Scientist: The target is the acyl-coenzyme A thioesterase THEM4 from Alphaproteobacteria, possibly just one domain of it: MWVLDRHCNGMGFLHGGMICAFSDSALAWAVWSATGKMSVTLKLTMEFMDIVREGSWLEAHPHVTLIDGDHVHVTARLVKEDGGIAARADAIFRTLRRKA

The starting binder is a 125-residue nanobody: EVQLLESGGGEVQPGGSLRLSCAASGFTLSDYSMSWYRQAPGKQREWVSTIFRIGMLMYAESVKGRFTISRDNAKNTLYLQMSSLRAEDTAVYYCAKHSTRRKFPTPYDEPLLYWGQGTLVTVKP

Structure prediction before any mutation:
Amino acid sequence: MWVLDRHCNGMGFLHGGMICAFSDSALAWAVWSATGKMSVTLKLTMEFMDIVREGSWLEAHPHVTLIDGDHVHVTARLVKEDGGIAARADAIFRTLRRKA
Amino acid sequence: EVQLLESGGGEVQPGGSLRLSCAASGFTLSDYSMSWYRQAPGKQREWVSTIFRIGMLMYAESVKGRFTISRDNAKNTLYLQMSSLRAEDTAVYYCAKHSTRRKFPTPYDEPLLYWGQGTLVTVKP
Repeated sequence: MWVLDRHCNGMGFLHGGMICAFSDSALAWAVWSATGKMSVTLKLTMEFMDIVREGSWLEAHPHVTLIDGDHVHVTARLVKEDGGIAARADAIFRTLRRKA
Repeated sequence: EVQLLESGGGEVQPGGSLRLSCAASGFTLSDYSMSWYRQAPGKQREWVSTIFRIGMLMYAESVKGRFTISRDNAKNTLYLQMSSLRAEDTAVYYCAKHSTRRKFPTPYDEPLLYWGQGTLVTVKP
């Protein structure tokens, strides 16, 4: 369950910035899982497709679509409790030399 | 004092199921992101799954579709439901508390993780 921050709560909906932050983190974990490397976000594109209410469940399904040298293309669907898609994220991460 | 106690490990045949538990004390589990890691003999610890503080979920590719992370906040307990187990899932499984209260910690926050003692899962070849 997420009770989302009060600052996101003007209409009782999850603030888009919070969805972006969740997506960026989830995508970073997918990049790390696939490459074993630390990375930085170069580009993040969000499509907001439905409203997510305060207190509801959201799940990210990230996967890597292409690894091109140190550039990793990754996408995620963000799925609500009822199976509906709330958002989609597409990103490019750049992997760093191994330090971890 | 933060304490994490894993249980539920054991021997299982390929294709079998197990449910791991991690009882937490010394902190409120729902205030932090929680993870499962595993370590096979002779290998480094490998991330398995994370439930973020606000309840969002994530899985390593190797376990996606077979493992489910969850928590019971009333019992202050984290779970890992494992199904379709394979020999390569044999490992000691560790529950980990992220040290930060950030809603979405990254893998790069891991130096400050707190660990349990582990529970052994053996999937017979």

With each chain numbered sequentially, rather than by an antibody scheme, how does the binder sit?

Colleague: None of these binders has been made or assayed; all structures and outcomes are computed. In CDR2, F52 and M56 meet target F22, L57 lies against target W57 and E59, and M58 touches target A26 and W29. In CDR3, F104, P105 and P107 follow the target helix from M18 to W32, while Y108 reaches target M38 and S39. Framework W47 rests on target W29 and S33. This design is our initial template.

Scientist: Binder P107 rests on target W29 and W32. What does P107W do?

Colleague: Predicted affinity falls. The mutant has no reliable pose, so its contacts are unknown, but an indole may be too bulky beside those tryptophans.

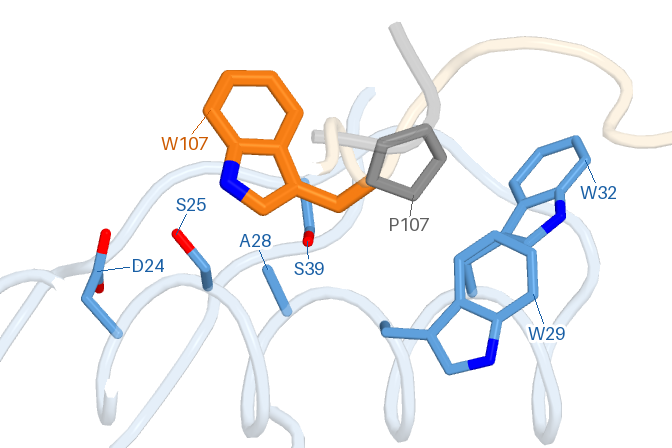
P107W near target W29 and W32, with the old side chain gray, the new one orange and target residues blue. These views use one predicted model apiece and draw its polar contacts as dashes; some don't hold up in repeat predictions, and the text doesn't count them.

Scientist: Binder F104 touches target M18, A21, F22 and S25, and its backbone hydrogen-bonds to S25. What about F104Y?

Colleague: It is predicted to be deleterious, and the binder cannot be placed confidently. The added hydroxyl may be costly to bury in this largely nonpolar patch.

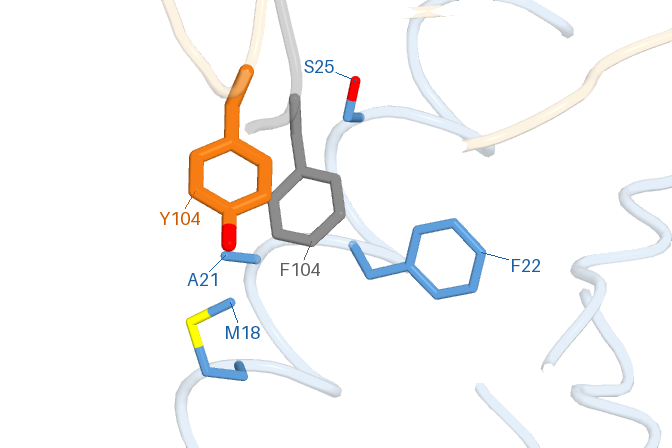
F104Y beside target M18, A21, F22 and S25.

Scientist: Binder Y108 touches target M38 and hydrogen-bonds to S39, including its backbone. Suppose Y108Q accompanies P107F, at the proline against target W29 and W32?

Colleague: Predicted binding is weaker, with no dependable pose. Either the compact proline or the tyrosine's reach could be missed; this pair cannot separate them.

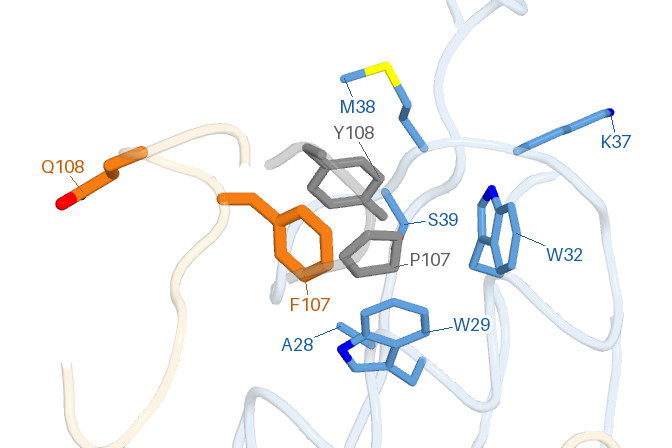
P107F and Y108Q laid onto the template's pose, near target W29, W32, M38 and S39.

Scientist: And with those same contacts at stake, P107H plus Y108W?

Colleague: That mutant is predicted to be deleterious too, and its placement is uncertain. Both side chains grow and the tyrosine hydroxyl disappears, so crowding or lost hydrogen bonding could contribute.

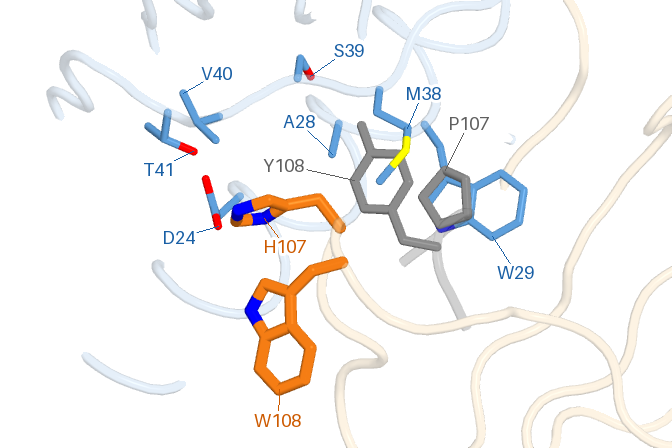
P107H and Y108W laid onto the template's pose, near target A28, W29, M38 and S39.

Scientist: Binder T106 only grazes target S25 and W29. How does T106F fare?

Colleague: Predicted affinity falls. There is no trustworthy pose to explain it, though a large ring between the binder's prolines might disturb the loop.

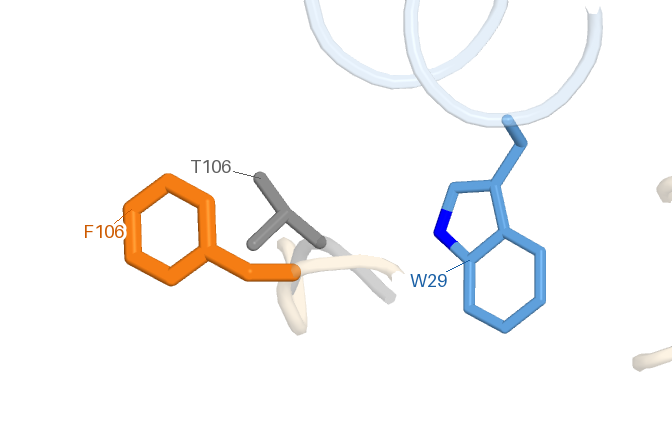
T106F beside target W29.

Scientist: In CDR2, M58 lies against target A26 and W29. What happens with M58I?

Colleague: Predicted affinity rises sharply, and this mutant becomes the template. Binder I58 keeps those contacts and adds target F22 and A60. A branched, less flexible side chain probably fits the hydrophobic space between helix and strand more snugly.

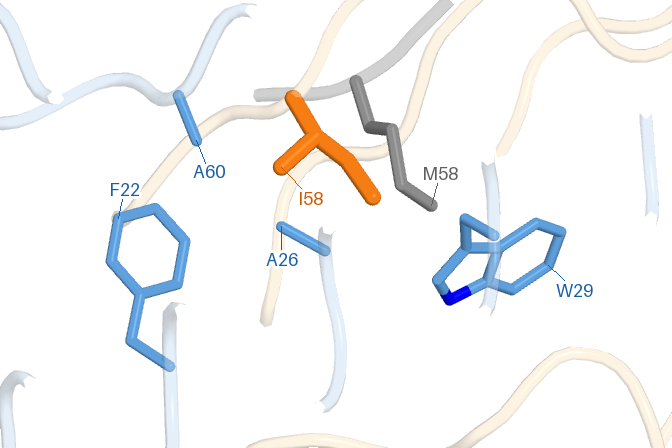
M58I among target F22, A26, W29 and A60.

Scientist: Here binder F104 covers target M18, A21 and F22, while binder Y108 touches target W32 and M38 and hydrogen-bonds to S39. What of F104L with Y108M?

Colleague: Predicted binding is much weaker, and no convincing pose emerges. Losing both aromatic rings and the hydroxyl may loosen CDR3, but neither replacement can be blamed alone.

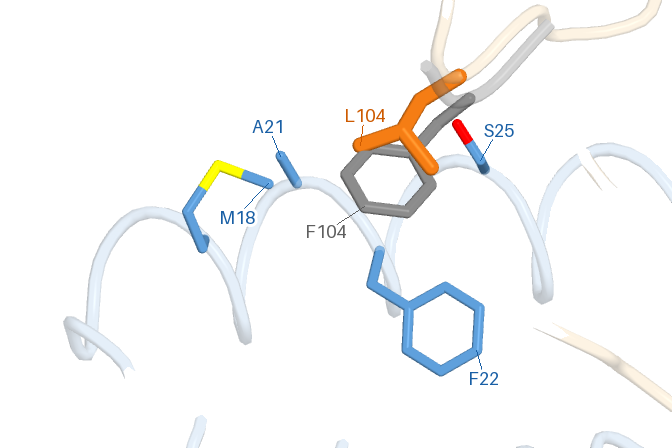
F104L near target M18, A21, F22 and S25.

Scientist: What about P107F alone, where the proline still meets target W29 and W32?

Colleague: It is predicted to be strongly deleterious. The pose is unresolved, but every larger ring tried here accompanies a loss, suggesting that proline's small size or backbone constraint matters.

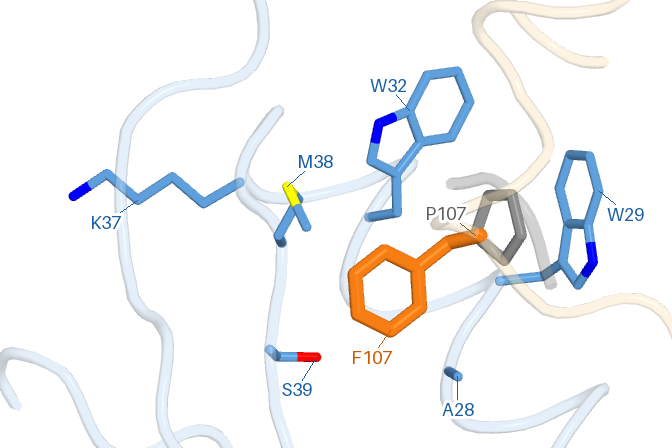
P107F near target A28, W29 and W32.

Scientist: Binder F52 leans on target F22. How does F52L compare?

Colleague: Predicted affinity falls steeply. Binder L52 merely brushes target S25 and W29. New contacts appear, including binder I54 with target M1, but binder M56 and L57 lose packing and a backbone hydrogen bond, respectively, with target L58. Binder K103 also nears the like-charged target R6. The ring may help seat all of CDR2.

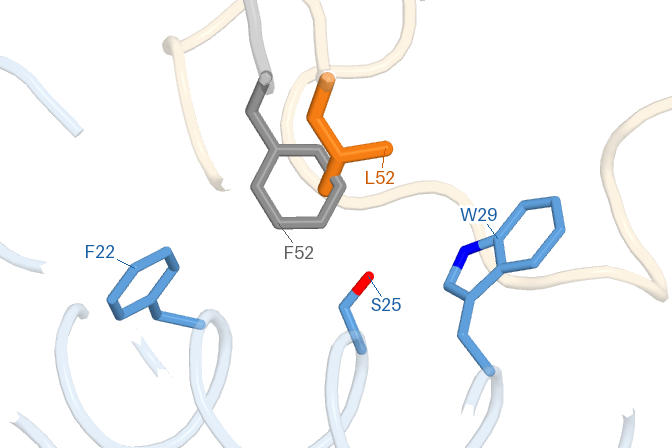
F52L near target F22, S25 and W29.

Scientist: Binder G55 makes only glancing contact with target W57. What does G55P give?

Colleague: Stronger predicted binding, so it joins M58I in the template. Binder P55 nestles against target G55, S56 and W57 and forms a backbone hydrogen bond with target L58. Proline probably adds packing surface while holding the loop in a suitable shape.

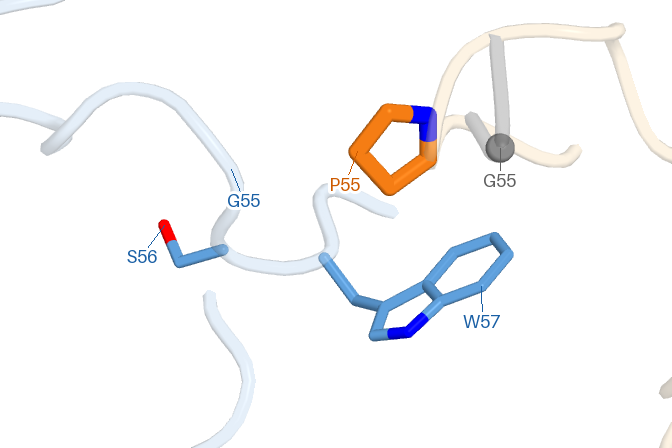
Binder G55P beside target G55, S56 and W57.

Scientist: Binder I51 now touches target W57, and binder M56 touches target L14, F22 and L58. What about I51E with M56V?

Colleague: The pair is predicted to be highly deleterious. Binder E51 has no stable contact, V56 keeps only target F22, and P55 and I58 lose some packing. A charge replacing a hydrophobic contact, valine's shorter reach, or both could be responsible.

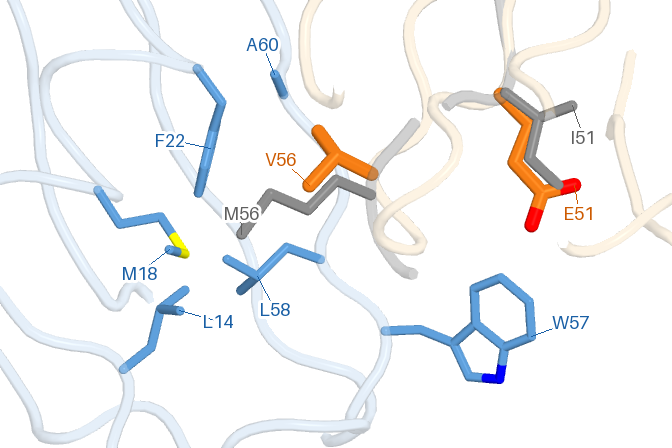
I51E and M56V near target L14, F22, W57 and L58.

Scientist: Binder L57 lies on target W57 and E59, with backbone hydrogen bonds to target L58 and A60. And L57F?

Colleague: Predicted binding is weaker. Binder F57 retains all of those interactions, so local contacts do not explain it. Binder P55 does lose target G55 and S56, which might reflect a small displacement of the loop.

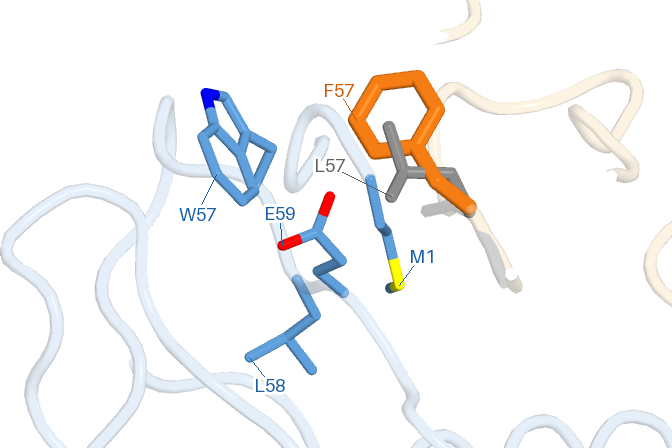
L57F beside target W57, L58 and E59.

Scientist: Binder T50 just skims target W29. What follows from T50Y?

Colleague: A large fall in predicted affinity, without a reliable pose. Light contact need not mean spare room, and tyrosine may crowd the target tryptophan or neighboring binder residues.

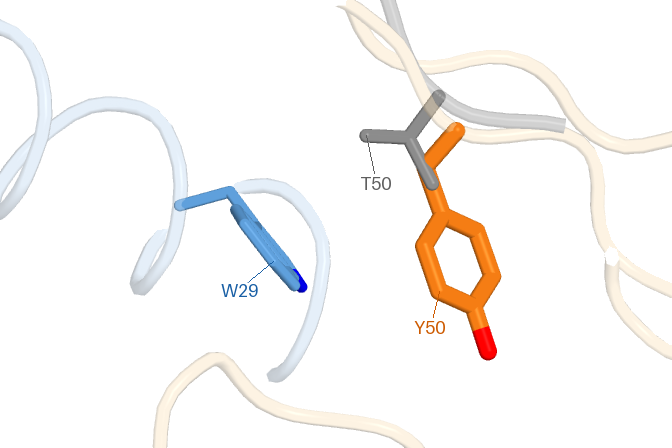
T50Y beside target W29.

Scientist: Returning to binder F52 against target F22, what does F52T do?

Colleague: Predicted binding is far weaker. Binder T52 makes no lasting contact, the pose shifts, and binder P55 loses some packing and its backbone bond to target L58. As with leucine, the missing aromatic ring is a likely cause.

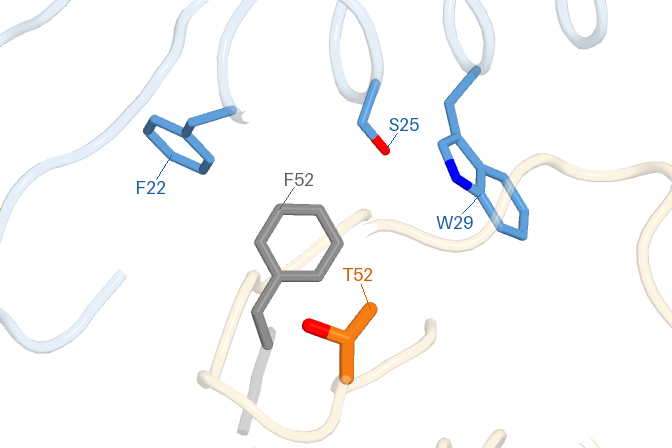
F52T near target F22, S25 and W29.

Scientist: Binder Y108 touches target M38 and hydrogen-bonds to S39. How does Y108L fare alone?

Colleague: This replacement is predicted to be deleterious. Leucine keeps target M38 but loses the bonds to S39, suggesting that the hydroxyl matters. Binder P55 and E61 also lose packing, so the cost may not be purely local.

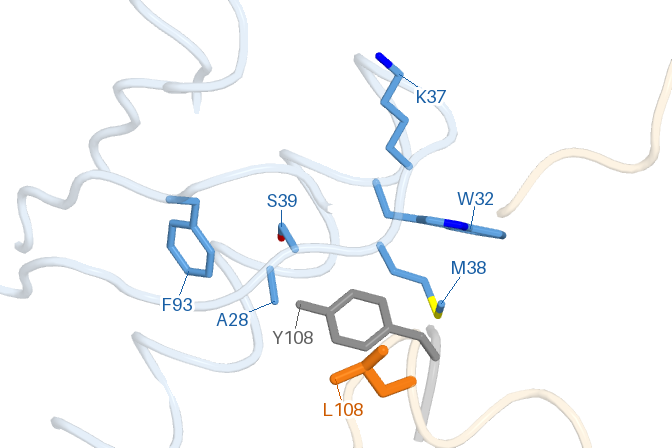
Y108L near target W32, M38 and S39.

Scientist: Binder F52 meets target F22, and binder Y59 rests on target E59. What about F52Y with Y59N?

Colleague: Together they are predicted to be beneficial, and both enter the template. Binder Y52 keeps target F22 and adds packing and a hydrogen bond with S25. Binder N59 hydrogen-bonds to target E59, while binder K103 loses target M18. Either new bond could help; neither replacement is examined alone.

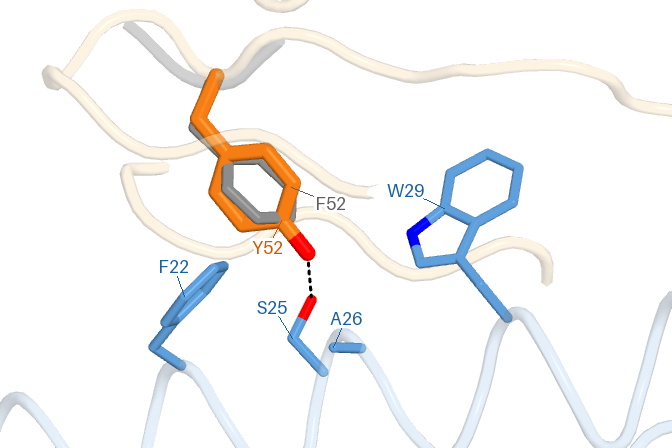
F52Y among target F22, S25, A26 and W29.

Scientist: In this template, binder M56 contacts target F22 and L58. What does M56F change?

Colleague: Predicted affinity falls. Binder F56 keeps both and adds target L14, and binder F104 gains a backbone bond to target S25, while binder P55 loses target G55. These contacts do not readily explain the result; methionine's flexibility may suit the site better.

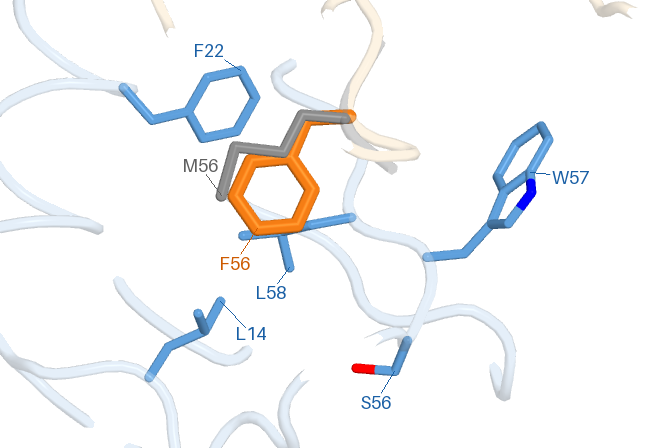
M56F near target L14, F22 and L58.

Scientist: Which design comes out best overall?

Colleague: The one carrying F52Y, G55P, M58I and Y59N. Its predicted binding is much stronger than the starting design's, with moderate confidence in the modelled interface. Its sequence is: EVQLLESGGGEVQPGGSLRLSCAASGFTLSDYSMSWYRQAPGKQREWVSTIYRIPMLINAESVKGRFTISRDNAKNTLYLQMSSLRAEDTAVYYCAKHSTRRKFPTPYDEPLLYWGQGTLVTVKP

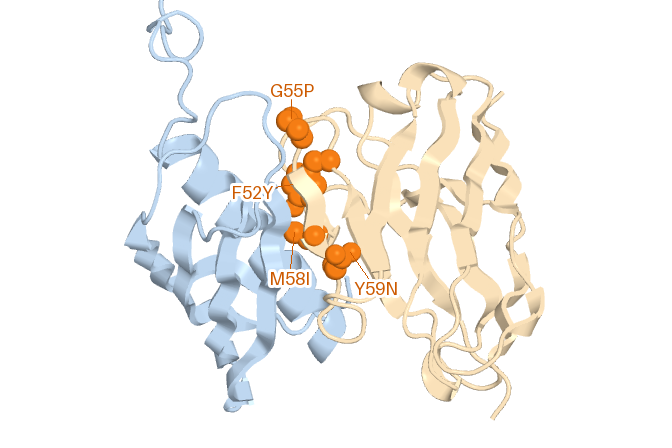
The final complex, with the target pale blue, the binder pale orange and side chains that differ from the start as orange spheres.

Scientist: So what does this target want from a binder?

Colleague: The predictions favor close hydrophobic packing on the target helix around F22, A26, W29 and W32, together with backbone pairing along the target strand at L58 and A60. In CDR2, that means branched isoleucine at 58, proline at 55 and an aromatic ring at 52. Tyrosine there, paired with asparagine at 59, offers hydrogen bonds to target S25 and E59. Binder M56 and L57 are preferred over phenylalanine, and I51 is worth keeping, though its replacement appears only in a pair.

In CDR3, the predictions favor F104 on the nonpolar patch, compact P107 against the target tryptophans, and Y108 reaching target S39. They disfavor bulky rings at binder positions 50, 106 and 107, a hydroxyl on F104, and trading the rings at 52 or 108 for smaller side chains. Polar groups appear most useful where they find a partner and leave the existing packing intact.